Q: The target is phosphoribosylformylglycinamidine synthase subunit PurS, from Enterococcaceae: MYHVNVYVSYKESILDPQVEVITKAMNRLGFGQIEKLKLGKQFDFELAGTSIEEVEIAANQLCDQLLANINMESYRIHITEVN

The starting binder is a nanobody, numbered sequentially along its chain: QVQLVESGGGLVQTGGSLRLSCAASGRTFSNGQMGWFRQAPGKEREFVSSIEIPDDETFYANSVKGRFTISRDNAKNTVYLQMNSLKAEDTAVYYCAASFAFYSGYFSEKTPRYWGQGTQVTVSS

A: All structures and outcomes here are computational predictions of the interface, not measurements.

Q: In the binder's CDR3, F102 rests against target R76 and H78 and forms backbone hydrogen bonds with I77 and I79. Is binding better after F102->L, or not?

A: No, it's predicted to be worse. The variant has no reliable placement on the target. Leucine may be a poor substitute for a flat ring against arginine and histidine.

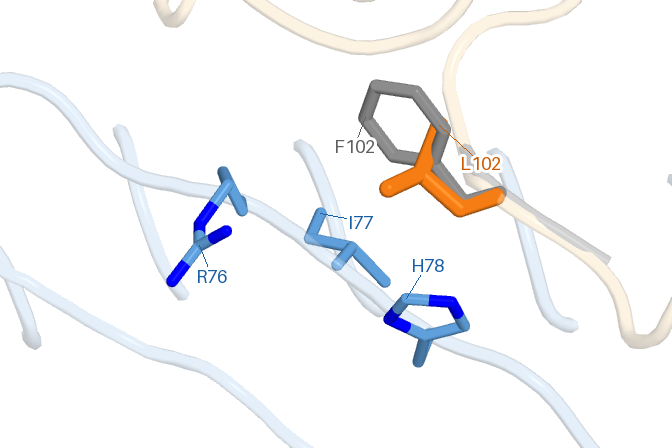
F102->L beside target R76, I77 and H78, with the old side chain gray, the new one orange and target residues blue. In every panel, a dashed line is a polar contact in that particular model; the text counts only contacts that most of the models share.

Q: N31 in CDR1 touches target Y75, R76 and I77 and hydrogen-bonds to the I77 backbone. What would you expect N31->T to do to binding?

A: I'd expect it to weaken. The binding position becomes uncertain, so this starting binder may depend on asparagine's amide to settle against the target strand.

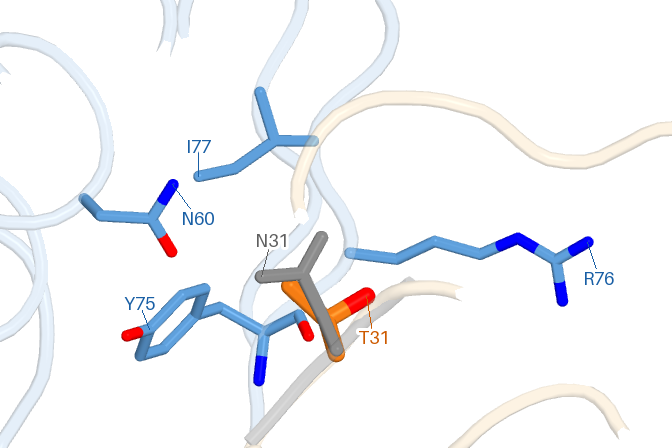
N31->T laid onto the baseline's pose, with target N60, Y75, R76 and I77.

Q: Back at the ring lying against target R76 and H78, is F102->Y predicted to strengthen or weaken binding?

A: Predicted to weaken it, with no dependable pose. Tyrosine only adds a hydroxyl, which suggests that being aromatic is not enough and the polar tip is unwelcome.

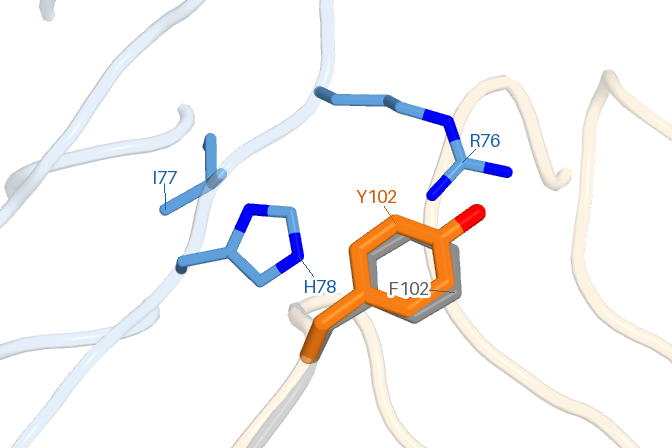
F102->Y with target R76, I77 and H78.

Q: F100 in CDR3 leans on target E56, and its backbone hydrogen-bonds to E56 and N60. With F100->N, would the complex be more or less stable?

A: Less stable, as modelled, and the binder's placement is unclear. Asparagine offers the same backbone groups, so lost hydrophobic bulk or an altered loop shape may be responsible.

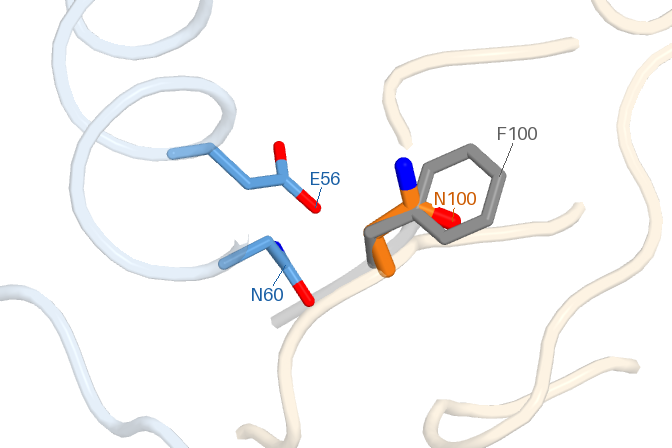
F100->N with target E56 and N60.

Q: N31->G removes the side chain lying along target Y75, R76 and I77. How does it affect affinity?

A: Predicted affinity decreases, and no convincing complex emerges. Glycine probably gives up the packing and makes CDR1 more flexible.

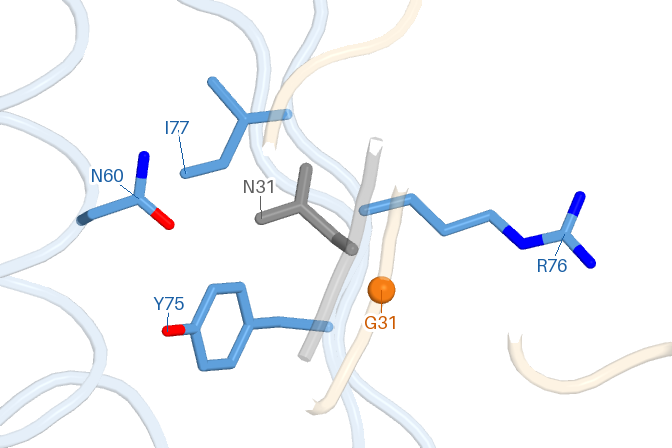
N31->G with target N60, Y75, R76 and I77.

Q: S99 in CDR3 only grazes target E56. Should I prioritize S99->V?

A: Yes, predicted binding rises greatly, and this variant becomes the baseline for further replacements. V99 still only brushes E56, but binder R113 gains a salt bridge to that glutamate while leaving target I52. Valine's branched side chain may steady the loop, an indirect effect that its own contacts don't establish.

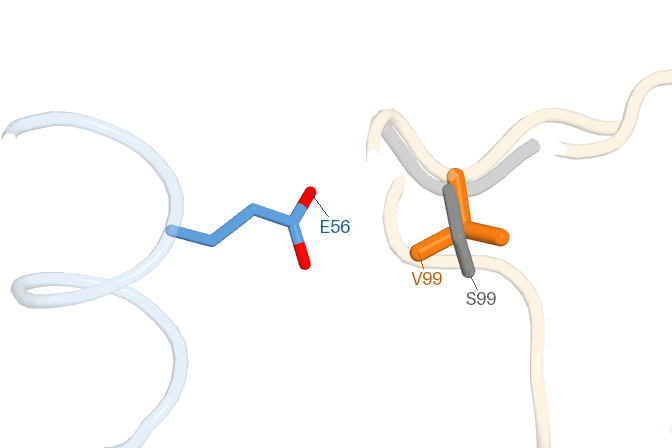
S99->V with target E56.

Q: In this baseline, binder F100 makes backbone hydrogen bonds to target E56 and N60, while S104 in CDR3 has no lasting contact. Is binding better after F100->L + S104->D?

A: Better, yes, by prediction, and both are carried forward. L100 keeps the backbone bonds and rests against E56, and D104 hydrogen-bonds to target H78, though binder S30 loses a hydrogen bond to target Y75. A carboxylate suits histidine, but this variant cannot separate the two replacements.

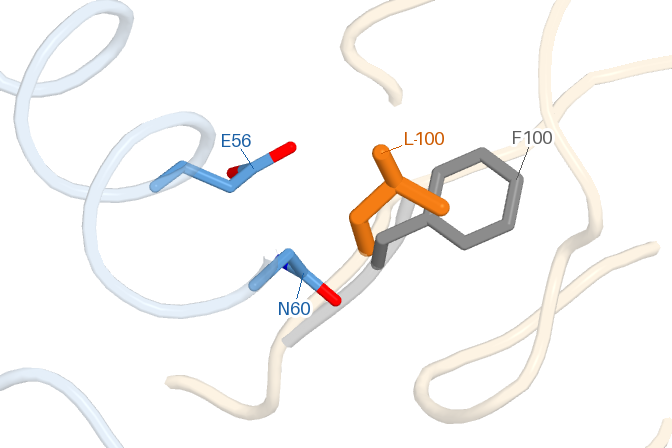
F100->L with target E56 and N60.

Q: Binder D104 now hydrogen-bonds to target H78. What would you expect from D104->L?

A: Much weaker predicted binding. Leucine cannot make that bond and finds no steady partner, which supports a real contribution from the aspartate.

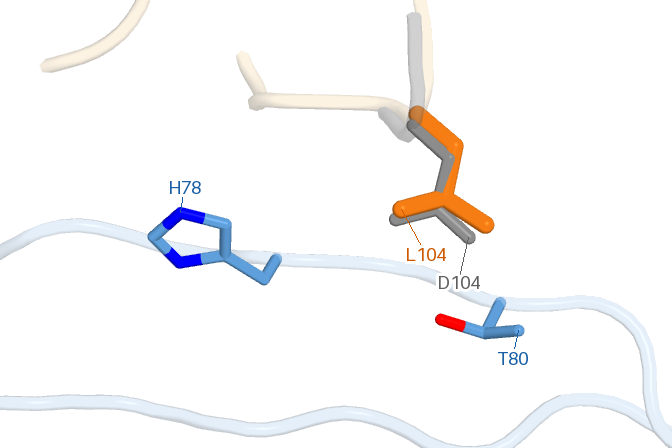
D104->L with target H78 and T80.

Q: F102->R puts a charge where the ring meets target R76 and H78. Is it predicted to strengthen or weaken binding?

A: Predicted to weaken it greatly. R102 keeps the packing and backbone bonds, but its positive charge sits close to R76, and E52 in the binder's CDR2 loses its salt bridge to that arginine. Repulsion is the likely cause.

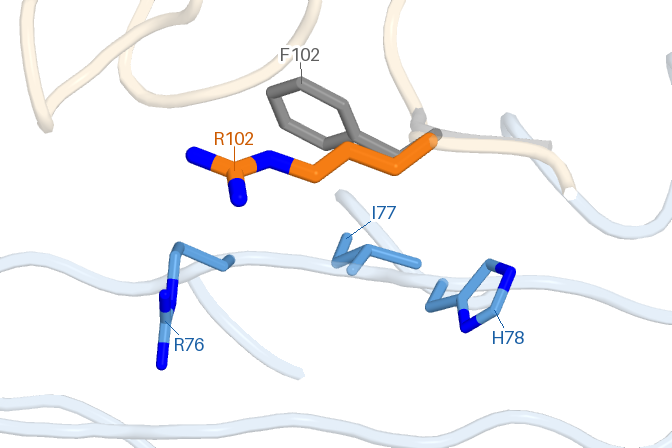
F102->R with target R76, I77 and H78.

Q: S30 in CDR1 touches target Y75. With S30->R, would the complex be more or less stable?

A: More stable, as computed, so R30 joins the baseline. It keeps the Y75 contact, reaches target I70 and forms a salt bridge with target D64. Arginine's long stem and charged tip seem to suit a hydrophobic patch with an acid beside it.

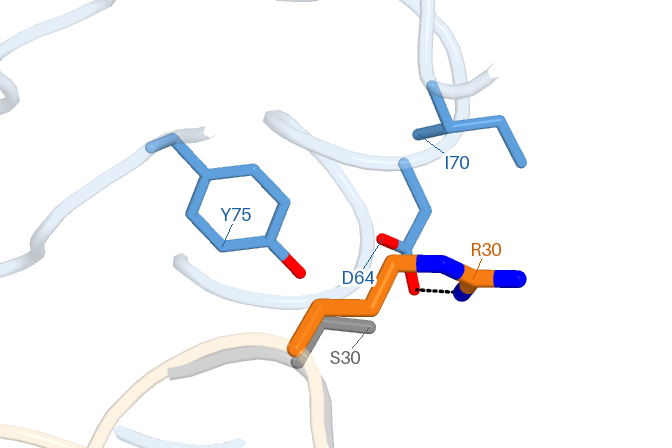
S30->R with target D64, I70 and Y75.

Q: Binder N31 now hydrogen-bonds to target N60 as well as the I77 backbone, and binder F102 lies against target R76, I77 and H78. How does N31->D + F102->M affect affinity?

A: Predicted affinity drops sharply, and the binder cannot be placed with confidence. Aspartate lacks the amide's hydrogen-bond donor and methionine lacks the ring. Either or both could be to blame.

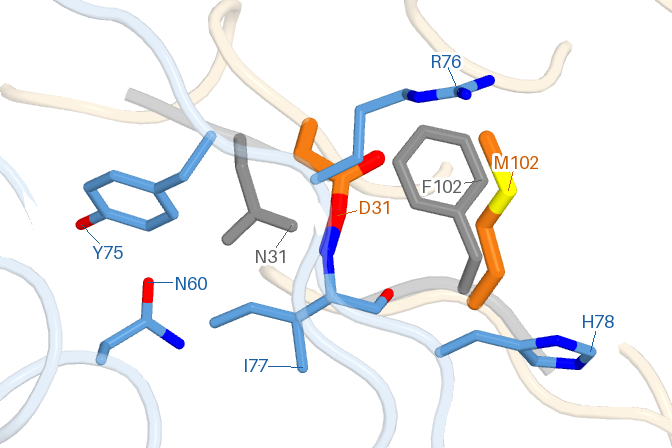
N31->D + F102->M with target N60, Y75, R76, I77 and H78.

Q: R27 in CDR1 forms a salt bridge with target D64. R113 in CDR3 forms one with target E56 and touches E53. Should I prioritize R27->S + R113->N?

A: No, predicted binding falls. S27 has no persistent contact, while N113 still touches E53 and hydrogen-bonds to E56. Losing charge pairing with the acidic helix probably hurts, though each replacement's share is unknown.

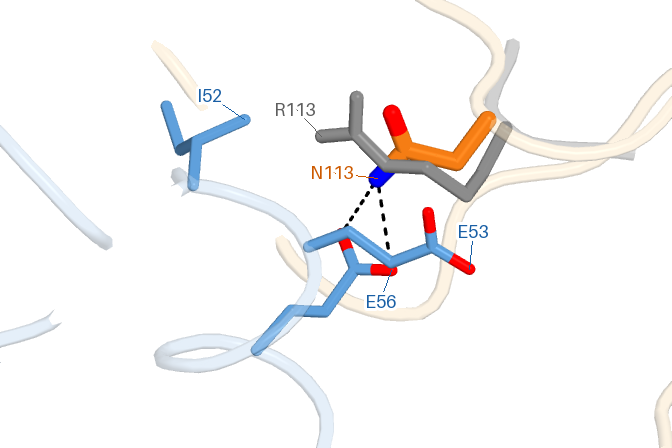
R113->N with target I52, E53 and E56.

Q: Binder R30 engages target D64, I70 and Y75, and its neighbor N31 bonds to target N60 and I77. Is binding better after R30->G + N31->L?

A: No, it's predicted to be far worse, with no trustworthy pose. Glycine cannot form the salt bridge and leucine's side chain cannot hydrogen-bond, so together they plausibly loosen CDR1's hold.

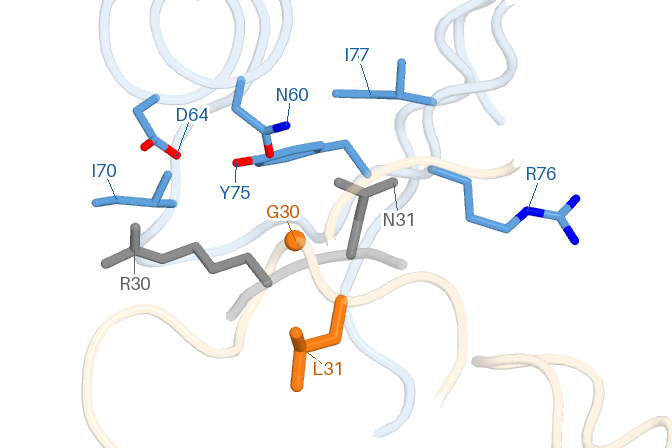
R30->G + N31->L with target N60, D64, I70, Y75, R76 and I77.

Q: A101 in CDR3 nestles against target E56, I77 and I79. What would you expect A101->I to do?

A: I'd expect much weaker binding. I101 touches the same residues, but binder F102 loses its backbone bond to target I79, and binder Y103 loses both its hydrogen bond to target E56 and its contact with I79. The extra bulk probably wedges the loop away.

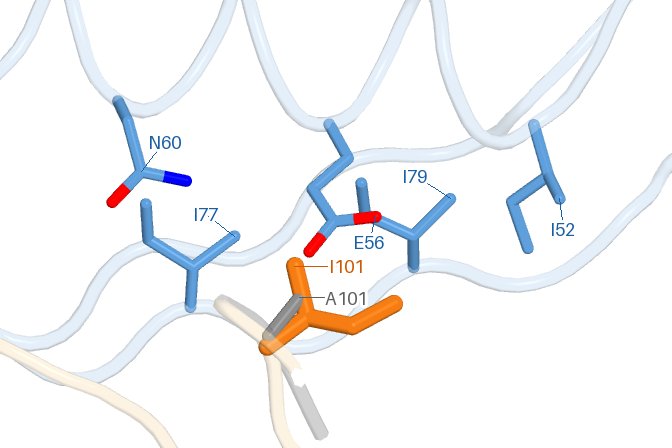
A101->I with target I52, E56, N60, I77 and I79.

Q: D104->Y replaces the aspartate bonded to target H78 with an aromatic residue. Is it predicted to strengthen or weaken binding?

A: Predicted to weaken it substantially. Despite its hydroxyl, tyrosine makes no consistent contact. Taken with leucine, this suggests the position favors a short acidic side chain over a bulky one.

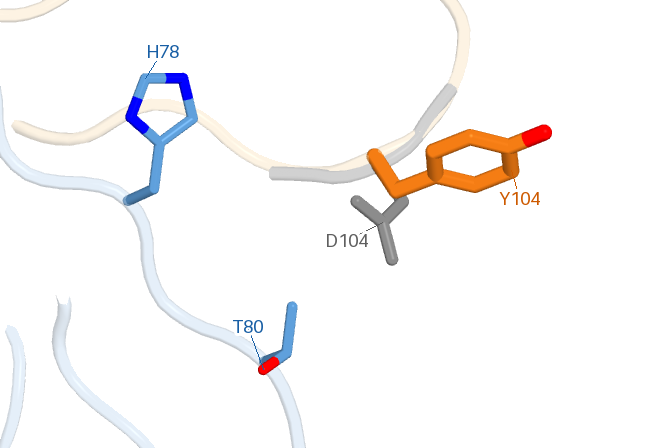
D104->Y with target H78 and T80.

Q: Y103 in CDR3 lies against target I52 and I79 and hydrogen-bonds to E56. With Y103->V, would the complex be more or less stable?

A: Far less stable, as modelled. Valine only skims target I52, H78 and I79. It seems too short to cover the isoleucines, and it has no hydroxyl to offer E56.

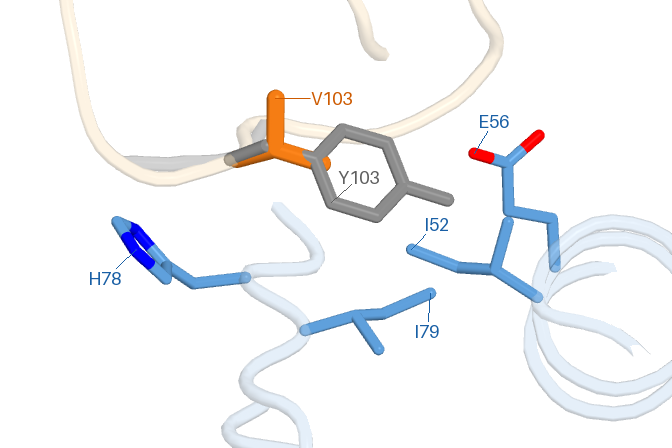
Y103->V with target I52, E56, H78 and I79.

Q: In the current baseline, binder N31 bonds to target N60 and the I77 backbone and touches Y75, R76 and I77. How does N31->T affect affinity here?

A: There is no discernible effect on predicted affinity, and the baseline keeps N31. T31 touches Y75 and I77 and hydrogen-bonds to their backbones, which may offset the lost N60 and R76 contacts. The same replacement hurts the starting binder, so the added contacts elsewhere may be what lets threonine fit.

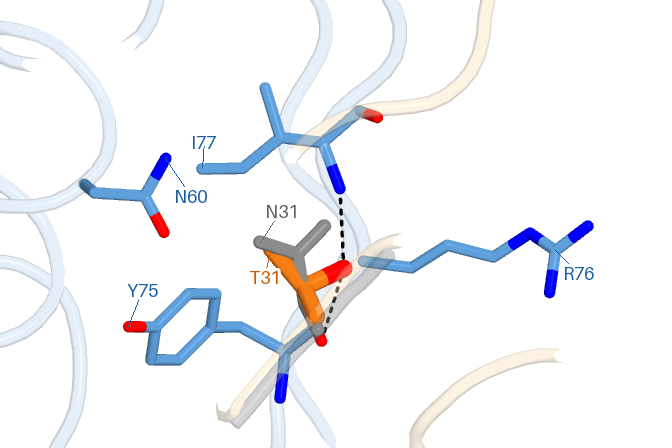
N31->T with target N60, Y75, R76 and I77.

Q: F29 in CDR1 has no regular contact with the target. Should I prioritize F29->L?

A: There's no particular reason to, since predicted binding is about the same. Leucine doesn't engage the target either, and F29 stays.

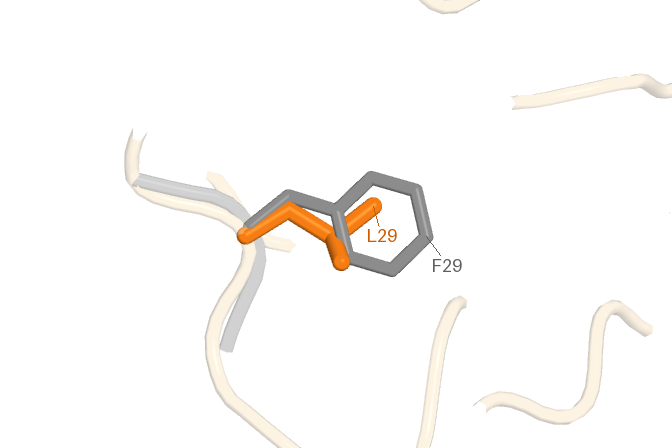
F29->L, with no target residue close enough to be drawn.

Q: Which design is best overall?

A: The one carrying S30->R + S99->V + F100->L + S104->D. Its interface is modelled with confidence, and it is predicted to bind far better than the start.

Its sequence is: QVQLVESGGGLVQTGGSLRLSCAASGRTFRNGQMGWFRQAPGKEREFVSSIEIPDDETFYANSVKGRFTISRDNAKNTVYLQMNSLKAEDTAVYYCAAVLAFYDGYFSEKTPRYWGQGTQVTVSS

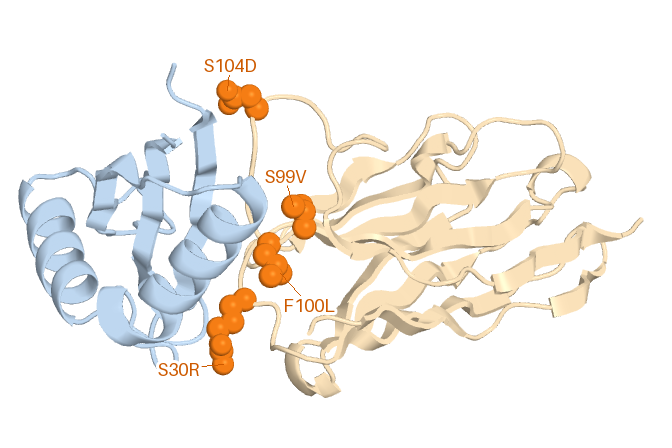
The whole final complex, with the target pale blue, the binder pale orange and side chains that differ from the start as orange spheres.

Q: What does this target want from a binder?

A: The predictions favor a CDR3 that pairs backbone to backbone with target I77 and I79. That arrangement does best with a small alanine at binder position 101, phenylalanine at 102 against target R76 and H78, and tyrosine at 103 spanning target I52, I79 and E56. Valine at binder position 99 appears to help indirectly, and a hydrophobic residue suits 100.

They also favor complementary charges and hydrogen bonds. Binder R27 and R30 meet target D64, binder R113 meets target E56, binder E52 and D55 meet target R76, and binder D104 bonds to target H78. Binder position 31 prefers a compact hydrogen-bond donor: asparagine, or threonine in the improved design.

The changes to avoid in the binder are added bulk at 101, a positive charge or even a close substitute at 102, shrinking 103, bulky uncharged residues at 104, glycine at 31, and stripping away the arginines that face the acidic helix.